Reading a nanobody interface with a DUF493 protein

The target is a DUF493 domain-containing protein from a Lentisphaerota bacterium, possibly a single domain of it: MQPFAIDEAEVYPATHHFRIIITAGSASRGAIEALLADFTVASPLQAGHASAGGRYQSLQVAVHLPCRADHLRLDQALRAIKGVRILL

The starting binder is a nanobody (VHH) of 119 residues: QVQLVESGGGLVQAGGSLRLSCAASGYTSSIVFMGWYRQAPGKERELVAGINLRSGEAYYADSVKGRFTISRDNAKNTVYLQMNSLKPEDTAVYYCAALIRGEVAKIYWGQGTQVTVSS

Folding the sequences together gives this model.
């Protein structure tokens, strides 16, 4: 099992980089910040590229994640916010 | 488990003001963020103002900055949206929303209140 699967100890703890897509100019950054308060943020949430046509804005954040369970919880929590999409 | 009750919508002329309120009740201890979404006909629901209930920090969409102000009362379960210098483009149904954290994060919605701005 372990030689052929990702060993959680070899992947976590780690700093993971997320790209998050919101509607450009929306207040959704605030909802994201509220969820991130429960996590250890290694690099603060910052604006990235706007999409073609300018309708969407990417945000980037780096989060220190102790384990896969915390990674999945953060991913699920971010996806619960209406109008938010995660690329990676 | 959380109920949101909005009030304060109505018809107003351009340049006018309205104040929306949203009271949260039920299991409110897990609410981390409250805000106002709006939805105009044929458009997607968008978050225009929100407040972090732990820090008190307010967030605004670019389209409303300087005109709208979100605030909360001392009980922290009621939020207000003061809408000034209203434009016809602000016409929409406004929904209060509460973001709950816990084992499974969730968003709760009010029933919505109509704001109509005539030119």
């Amino acid at each position: 099992m372990q030689p052929f699967a990702i060993d959680e100890a070899e992947v976590y703890p780690a700093t993971h980089h997320f790209r998050i897509i919101i509607t450009a100019g929306s207040a959704s950054r605030g909802a994201i910040e509220a969820l991130l308060a429960d996590f250890t943020v290694a690099s603060p949430l910052q604006a990235g590229h706007a999409s073609a046509g300018g309708r969407y804005q990417s945000l980037q954040v780096a989060v220190h994640l102790p384990c896969r369970a915390d990674h999945l919880r953060l991913d699920q929590a971010l996806r619960a916010i209406k109008g938010v999409r995660i690329l990676l | 488990q959380v109920q949101l009750v909005e009030s304060g919508g109505g018809l107003v002329q351009a340049g006018g003001s309205l104040r929306l309120s949203c009271a949260a009740s039920g299991y409110t201890s897990s609410i981390v963020f409250m805000g106002w979404y709006r939805q105009a006909p044929g458009k997607e629901r968008e978050l225009v103002a929100g407040i972090n209930l732990r820090s008190g920090e307010a967030y605004y969409a670019d389209s409303v900055k300087g005109r709208f102000t979100i605030s909360r009362d001392n009980a922290k379960n009621t939020v207000y949206l003061q809408m000034n210098s209203l434009k016809p483009e602000d016409t929409a149904v406004y929904y209060c929303a509460a973001l709950i954290r816990g084992e499974v994060a969730k968003i709760y919605w009010g029933q919505g209140t109509q704001v109509t701005v005539s030119s």

The site is largely helical. On the target, one stretch presents the small residues Gly30, Ala31 and Ala34 beside Leu35 and Asp38, and another presents Arg73, Gln76, Ala77 and Ala80. Loop residues Gly25, Ser26, Ile81 and Lys82 lie alongside. The nanobody meets this surface with its framework and its three binding loops, CDR1, CDR2 and CDR3. Numbering runs sequentially along each chain and follows no antibody scheme.

Every structure here is modelled, and every binding outcome is a prediction from those models, not a measurement. Each candidate is made from the baseline, the best design so far, and compared with it.

The first candidate has lysine in place of Glu57 in CDR2, which is predicted to hurt binding badly. The glutamate has no steady contact with the target, yet with lysine the model cannot place the binder reliably. The charge reversal may matter, but the contacts do not explain the loss. The starting design remains the baseline.

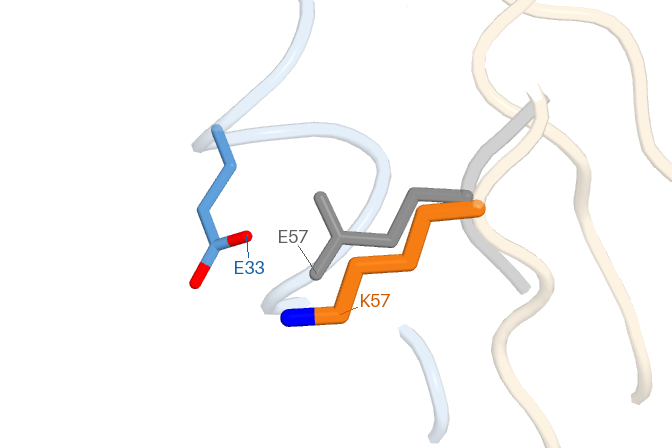
Lysine in place of Glu57 with target Glu33, the old side chain gray, the new one orange and the target blue, as in the other close-ups. Throughout, dashed lines are the polar contacts of just the one model drawn; a bond that most other predictions lack is treated as absent in the text.

Isoleucine in place of Val104 and tyrosine in place of Ala105, both in CDR3, greatly enhance predicted affinity. Val104 only grazes target Gln76, whereas isoleucine rests against it. Ala105 lies against target Ala77 and makes a backbone hydrogen bond to Gln76. Tyrosine keeps both, packs against target Arg73, and hydrogen-bonds to Arg73 and Asp38. Binder Asn52 also gains contact with target Ala34. A ring with a polar tip plausibly suits this mix of nonpolar and charged surface, though the two replacements share the credit. Both enter the baseline.

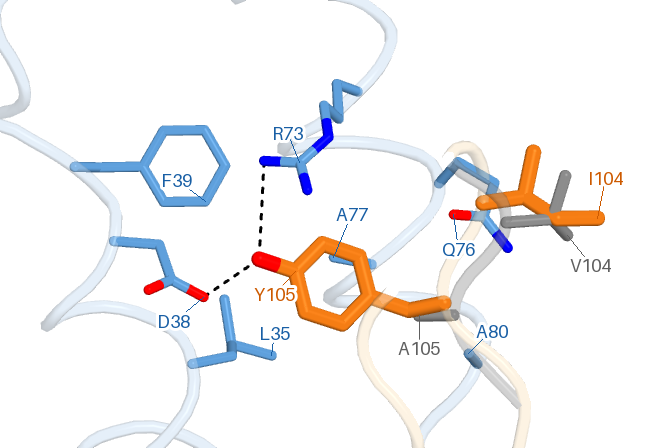
Isoleucine in place of Val104 and tyrosine in place of Ala105, with target residues including Asp38, Arg73, Gln76 and Ala77.

With phenylalanine in place of Leu99 in CDR3, the expected consequence is much weaker binding. Leucine sits against target Leu35, and the phenylalanine variant finds no dependable binding position. Both side chains are hydrophobic, so the likely problem is the size or shape of the ring. Leucine stays.

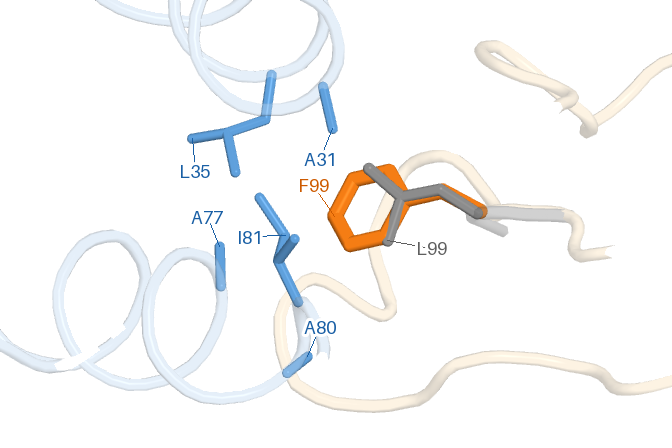
Phenylalanine in place of Leu99, laid onto the earlier pose, with target Ala31, Leu35, Ala77, Ala80 and Ile81.

The modelled effect of isoleucine in place of Val32 in CDR1 is improved engagement of the target. Valine just brushes target Ala34, while isoleucine packs against both Ala34 and Leu35. Binder Glu103 also gains a backbone hydrogen bond to target Arg73. The extra carbon seems to close a small hydrophobic gap, and Ile32 is carried forward.

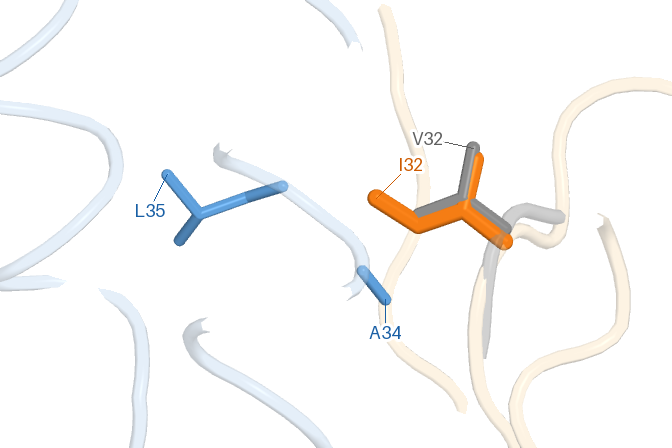
Isoleucine in place of Val32, with target Ala34 and Leu35.

For the candidate with glutamine in place of Ile104 and methionine in place of Ile107, both in CDR3, predicted binding improves. In the current baseline, Ile104 only skims target Arg73 and Gln76, and Ile107 only skims Ala80 and Lys82. Glutamine now settles against target Gln76, and methionine against Ile81. Longer, more flexible side chains may reach surfaces that branched isoleucine cannot, but their contributions are not separated. Both join the baseline.

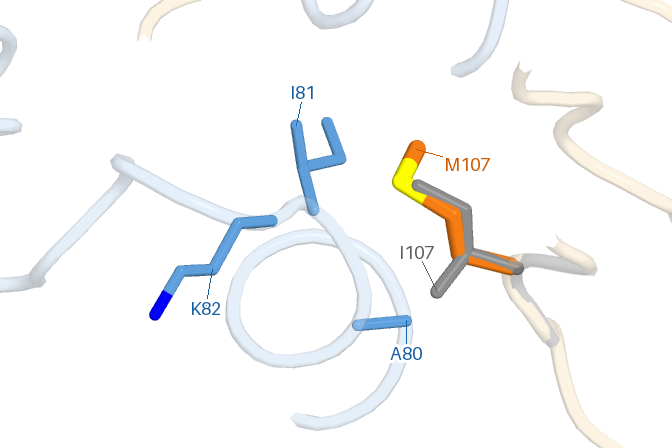
Methionine in place of Ile107, with target Ala80, Ile81 and Lys82.

Next comes tryptophan in place of Phe33 in CDR1, which is predicted to hurt binding severely. Phenylalanine lies across target Gly30, Ala31 and Ala34, whose small size lets a flat ring approach the helix closely. Tryptophan yields no trustworthy complex, perhaps because its double ring does not fit that space. Phe33 is retained.

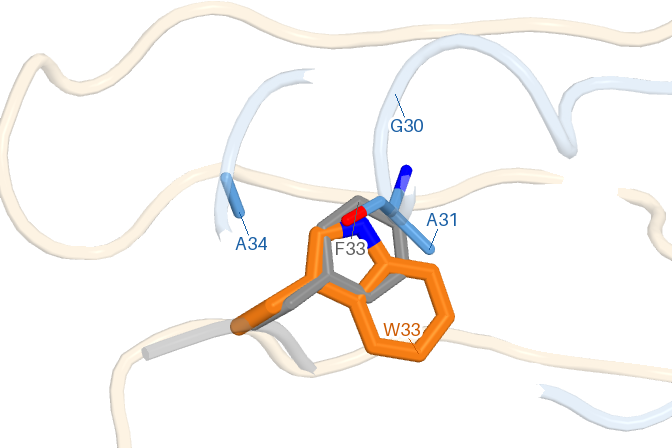
Tryptophan in place of Phe33, laid onto the earlier pose, with target Gly30, Ala31 and Ala34.

Isoleucine in place of Asn52 in CDR2, together with aspartate in place of Tyr105, reduces computed affinity. Isoleucine keeps the contact with target Ala34 and adds Glu33. Tyr105 in this baseline packs against target Leu35, Arg73 and Ala77 and hydrogen-bonds to Asp38 and, through the backbone, Gln76. Aspartate gives all this up and merely brushes Ala80. Binder Arg54 also loses its hydrogen bond to the target Ala34 backbone, and some new packing elsewhere does not compensate. The missing ring is a plausible cause, though not an isolated one. Neither replacement is kept.

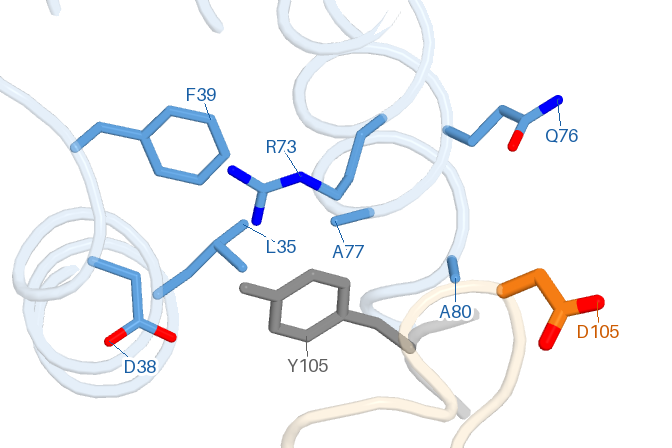
Aspartate in place of Tyr105, with target residues including Leu35, Asp38, Arg73 and Ala77.

With valine in place of Lys106 in CDR3, the predicted consequence is preserved binding. Either residue has only glancing contact with target Ala80, so the side chain appears to contribute little. The baseline keeps lysine.

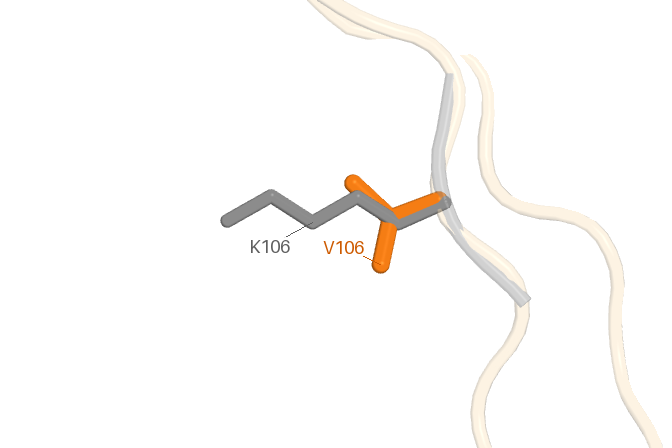
Valine in place of Lys106, with no target residue close enough to be drawn.

The modelled effect of leucine in place of Phe33 is sharply reduced engagement. Leucine still meets target Ala31 and Ala34 but no longer covers Gly30. Binder Tyr59 gains contact with target Ala31, while Ile32, Arg54 and Leu99 lose theirs with target Ala34, Ala37 and Leu35, respectively. Since both a larger and a smaller hydrophobic residue do poorly, shape seems decisive at this position. Phenylalanine stays.

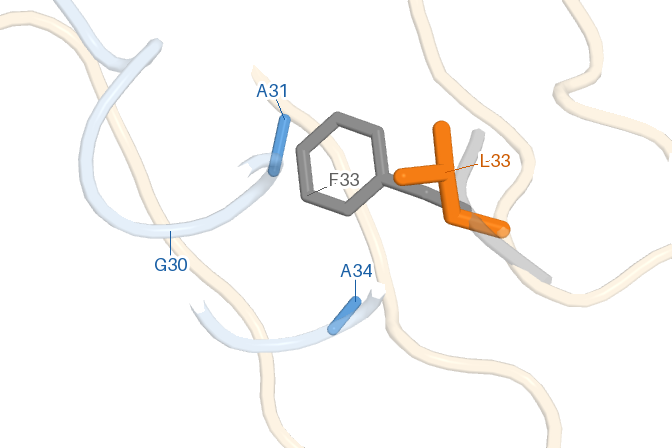
Leucine in place of Phe33, with target Gly30, Ala31 and Ala34.

For the candidate with tyrosine in place of Phe33 and serine in place of Met107, predicted binding deteriorates greatly. The binder shifts its pose. Tyr33 leaves the helix for target Phe4 and Ile6, while Ser107, in contrast to methionine on Ile81, touches target Pro3 and hydrogen-bonds to the Met1 backbone. Binder Glu103 loses its bond to target Arg73. The added hydroxyl, the shortened side chain at 107, or both could unsettle the original fit. Neither is adopted.

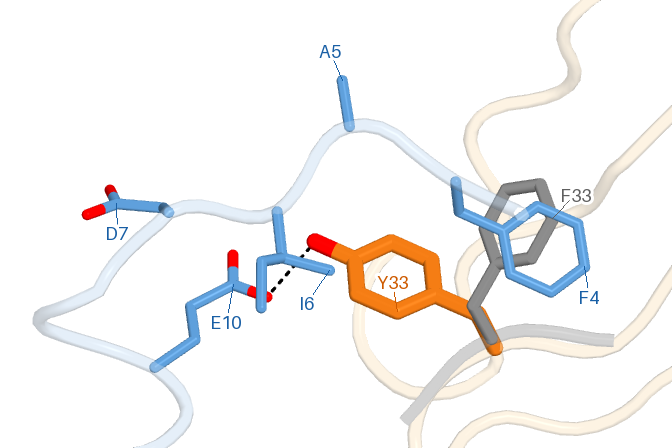
Tyrosine in place of Phe33, with the old binder laid onto the new pose and target residues including Phe4 and Ile6.

Another candidate tests arginine in place of Tyr59 in CDR2, which is predicted to hurt binding substantially. Tyrosine rests on target Gly30. Arginine keeps that contact and forms a salt bridge with target Glu33, but it also presses against the positive Arg29, and binder Glu57 ends up near the negative Glu33. Binder Ile32 and Leu99 lose contact with target Leu35, and Gly102 loses a backbone bond to Arg73. Repulsion and lost packing apparently outweigh the salt bridge, and Tyr59 remains.

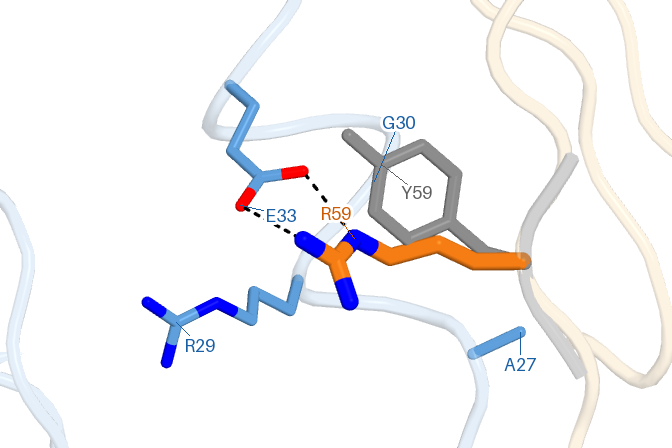
Arginine in place of Tyr59, with target Ala27, Arg29, Gly30 and Glu33.

Arginine in place of Tyr105 reduces predicted affinity. It forms no salt bridge with target Asp38 and only grazes Ala80, abandoning the tyrosine's packing and hydrogen bonds. Neighboring contacts rearrange: binder Leu99 trades target Leu35 for Ala31, and Arg45 and Met107 meet target Lys82. Like aspartate, arginine fails to occupy the tyrosine's place, suggesting that neither charge can stand in for the ring. The baseline is unchanged.

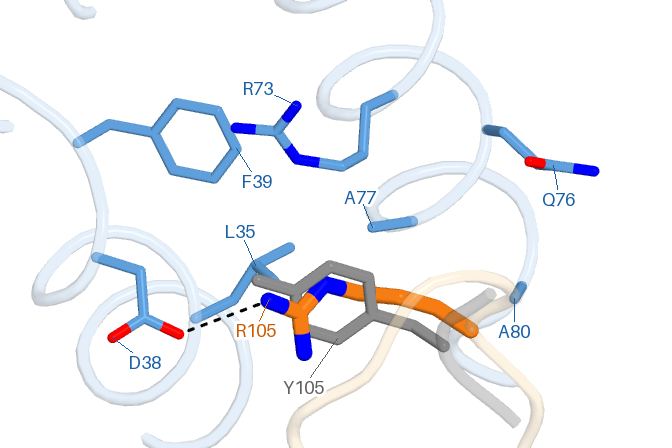
Arginine in place of Tyr105, with target residues including Leu35, Asp38, Arg73 and Ala80.

With lysine in place of Arg101 and serine in place of Glu103, both in CDR3, the expected consequence is essentially unchanged binding. Lysine keeps the packing and salt bridge with target Asp38 and avoids the arginine's closeness to the like-charged Arg73. Serine has no steady contact, so the backbone bond from position 103 to target Arg73 disappears. These changes may cancel, or both may be minor. Neither is carried forward.

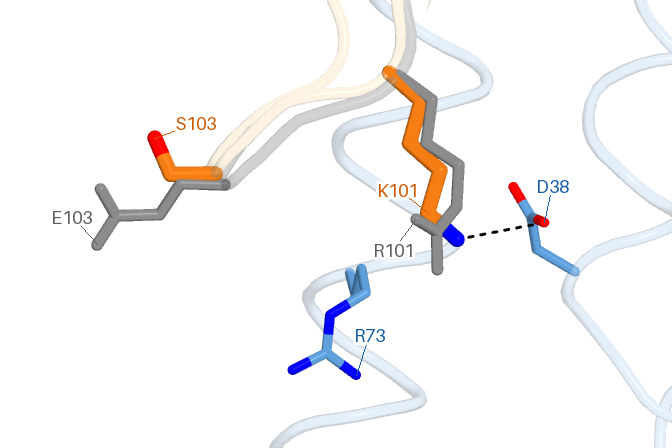
Lysine in place of Arg101 and serine in place of Glu103, with target Asp38 and Arg73.

The modelled effect of methionine in place of Lys106 is engagement comparable to the baseline. Methionine, like lysine and valine, scarcely reaches target Ala80, which again suggests a peripheral position. Lysine stays.

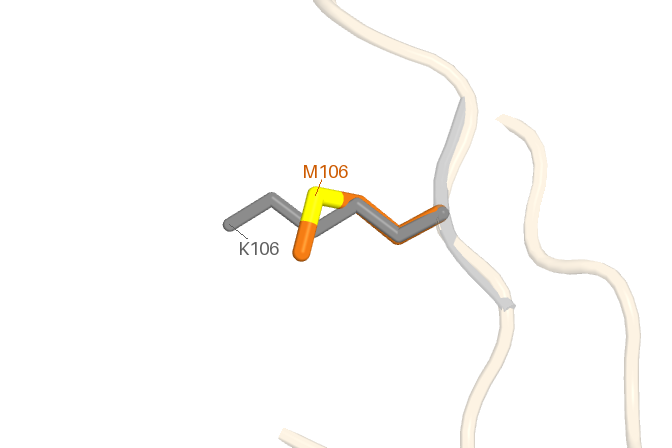
Methionine in place of Lys106, with no target residue close enough to be drawn.

For the candidate with glutamine in place of Leu99 and tyrosine in place of Gly102, both in CDR3, predicted binding deteriorates steeply. In the baseline, Leu99 nestles against target Leu35 and Ile81, and Gly102 makes a backbone hydrogen bond to Arg73. The variant cannot be placed with confidence. A polar amide may suit the hydrophobic patch poorly, and a ring replacing glycine may distort the loop, so either could be responsible. Both are dropped.

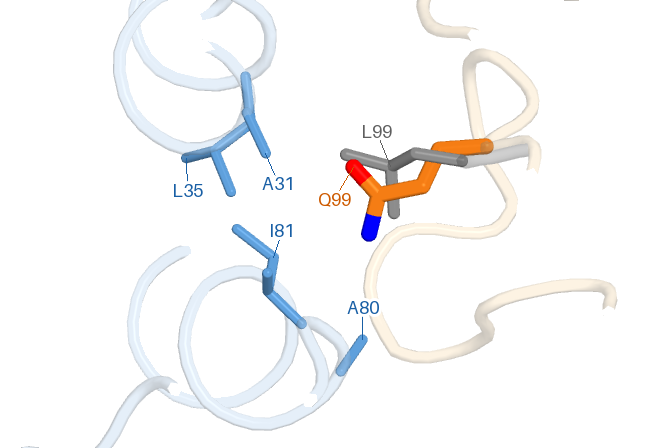
Glutamine in place of Leu99, laid onto the earlier pose, with target Ala31, Leu35, Ala80 and Ile81.

Tryptophan in place of Arg54 in CDR2 is tested with isoleucine in place of Tyr105, and the pair is predicted to hurt binding. Arg54 forms a salt bridge with target Asp38, touches Ala37 and hydrogen-bonds to the Ala34 backbone, whereas tryptophan makes no lasting contact. Isoleucine preserves the tyrosine's packing partners and backbone bond but cannot hydrogen-bond to Asp38. Binder Ile32 and Asn52 also lose target Ala34, and Leu99 loses Leu35. Both replacements remove a polar link to Asp38, which may explain the decline. Neither is kept.

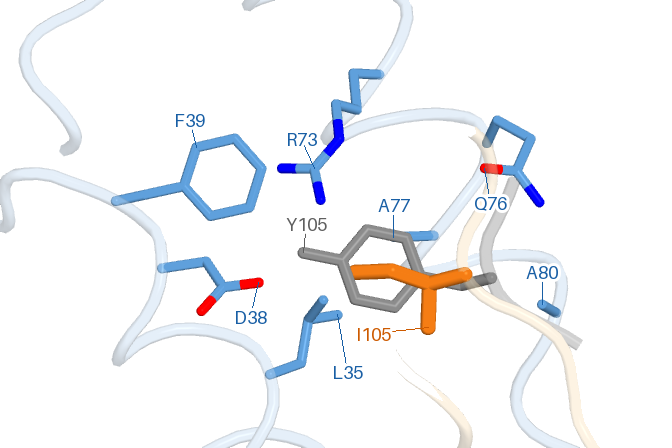
Isoleucine in place of Tyr105, with target residues including Leu35, Asp38, Arg73 and Ala77.

Isoleucine in place of Leu99, combined with glutamine in place of Tyr105, greatly reduces predicted affinity. No reliable complex emerges to compare with the leucine's packing against target Leu35 and Ile81 or the tyrosine's reach across Leu35, Asp38, Arg73 and Ala77. Isoleucine branches closer to the backbone and glutamine lacks a ring, so either might spoil the fit. The baseline stands.

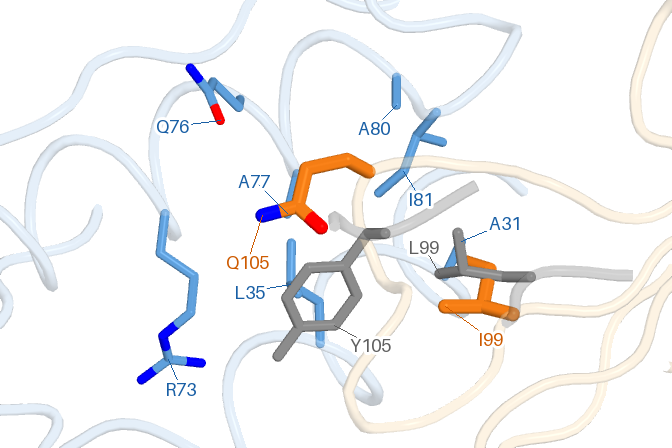
Isoleucine in place of Leu99 and glutamine in place of Tyr105, with target residues including Leu35, Arg73, Ala77 and Ile81.

The best design overall has isoleucine in place of Val32, glutamine in place of Val104, tyrosine in place of Ala105 and methionine in place of Ile107. Its interface is modelled with confidence, and it is predicted to bind far better than the start.

Its sequence is: QVQLVESGGGLVQAGGSLRLSCAASGYTSSIIFMGWYRQAPGKERELVAGINLRSGEAYYADSVKGRFTISRDNAKNTVYLQMNSLKPEDTAVYYCAALIRGEQYKMYWGQGTQVTVSS

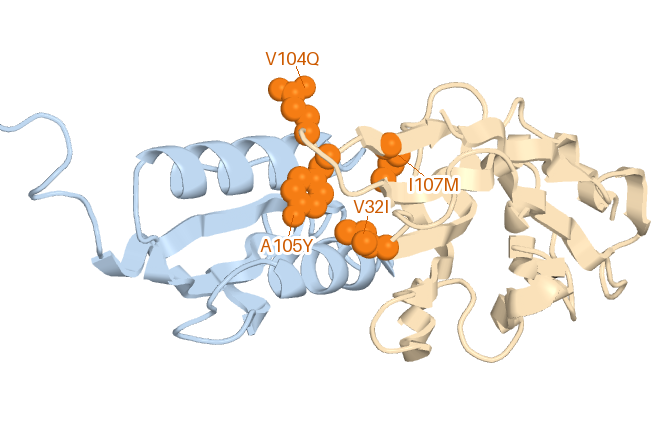
The final complex, with the target pale blue, the binder pale orange and the side chains that differ from the start as orange spheres.

For this target, the predictions favor closely fitted hydrophobic side chains: binder Phe33 over target Gly30, Ala31 and Ala34, Ile32 against Ala34 and Leu35, and Leu99 against Leu35 and Ile81. They favor tyrosine at binder position 105, combining packing with a hydrogen bond to target Asp38, which also pairs with positive side chains at binder positions 54 and 101. Flexible Gln104 and Met107 are favored as a pair, reaching target Gln76 and Ile81. The binder framework completes the interface, with Leu47 and Asp62 bonding backbone to backbone with target Ala27 and Gly25, and Tyr37 and Trp109 against target Lys82. Binder position 106 appears tolerant. The predictions argue against resizing Phe33, enlarging Leu99, putting a charge at 105, or introducing lysine at 57 or arginine at 59.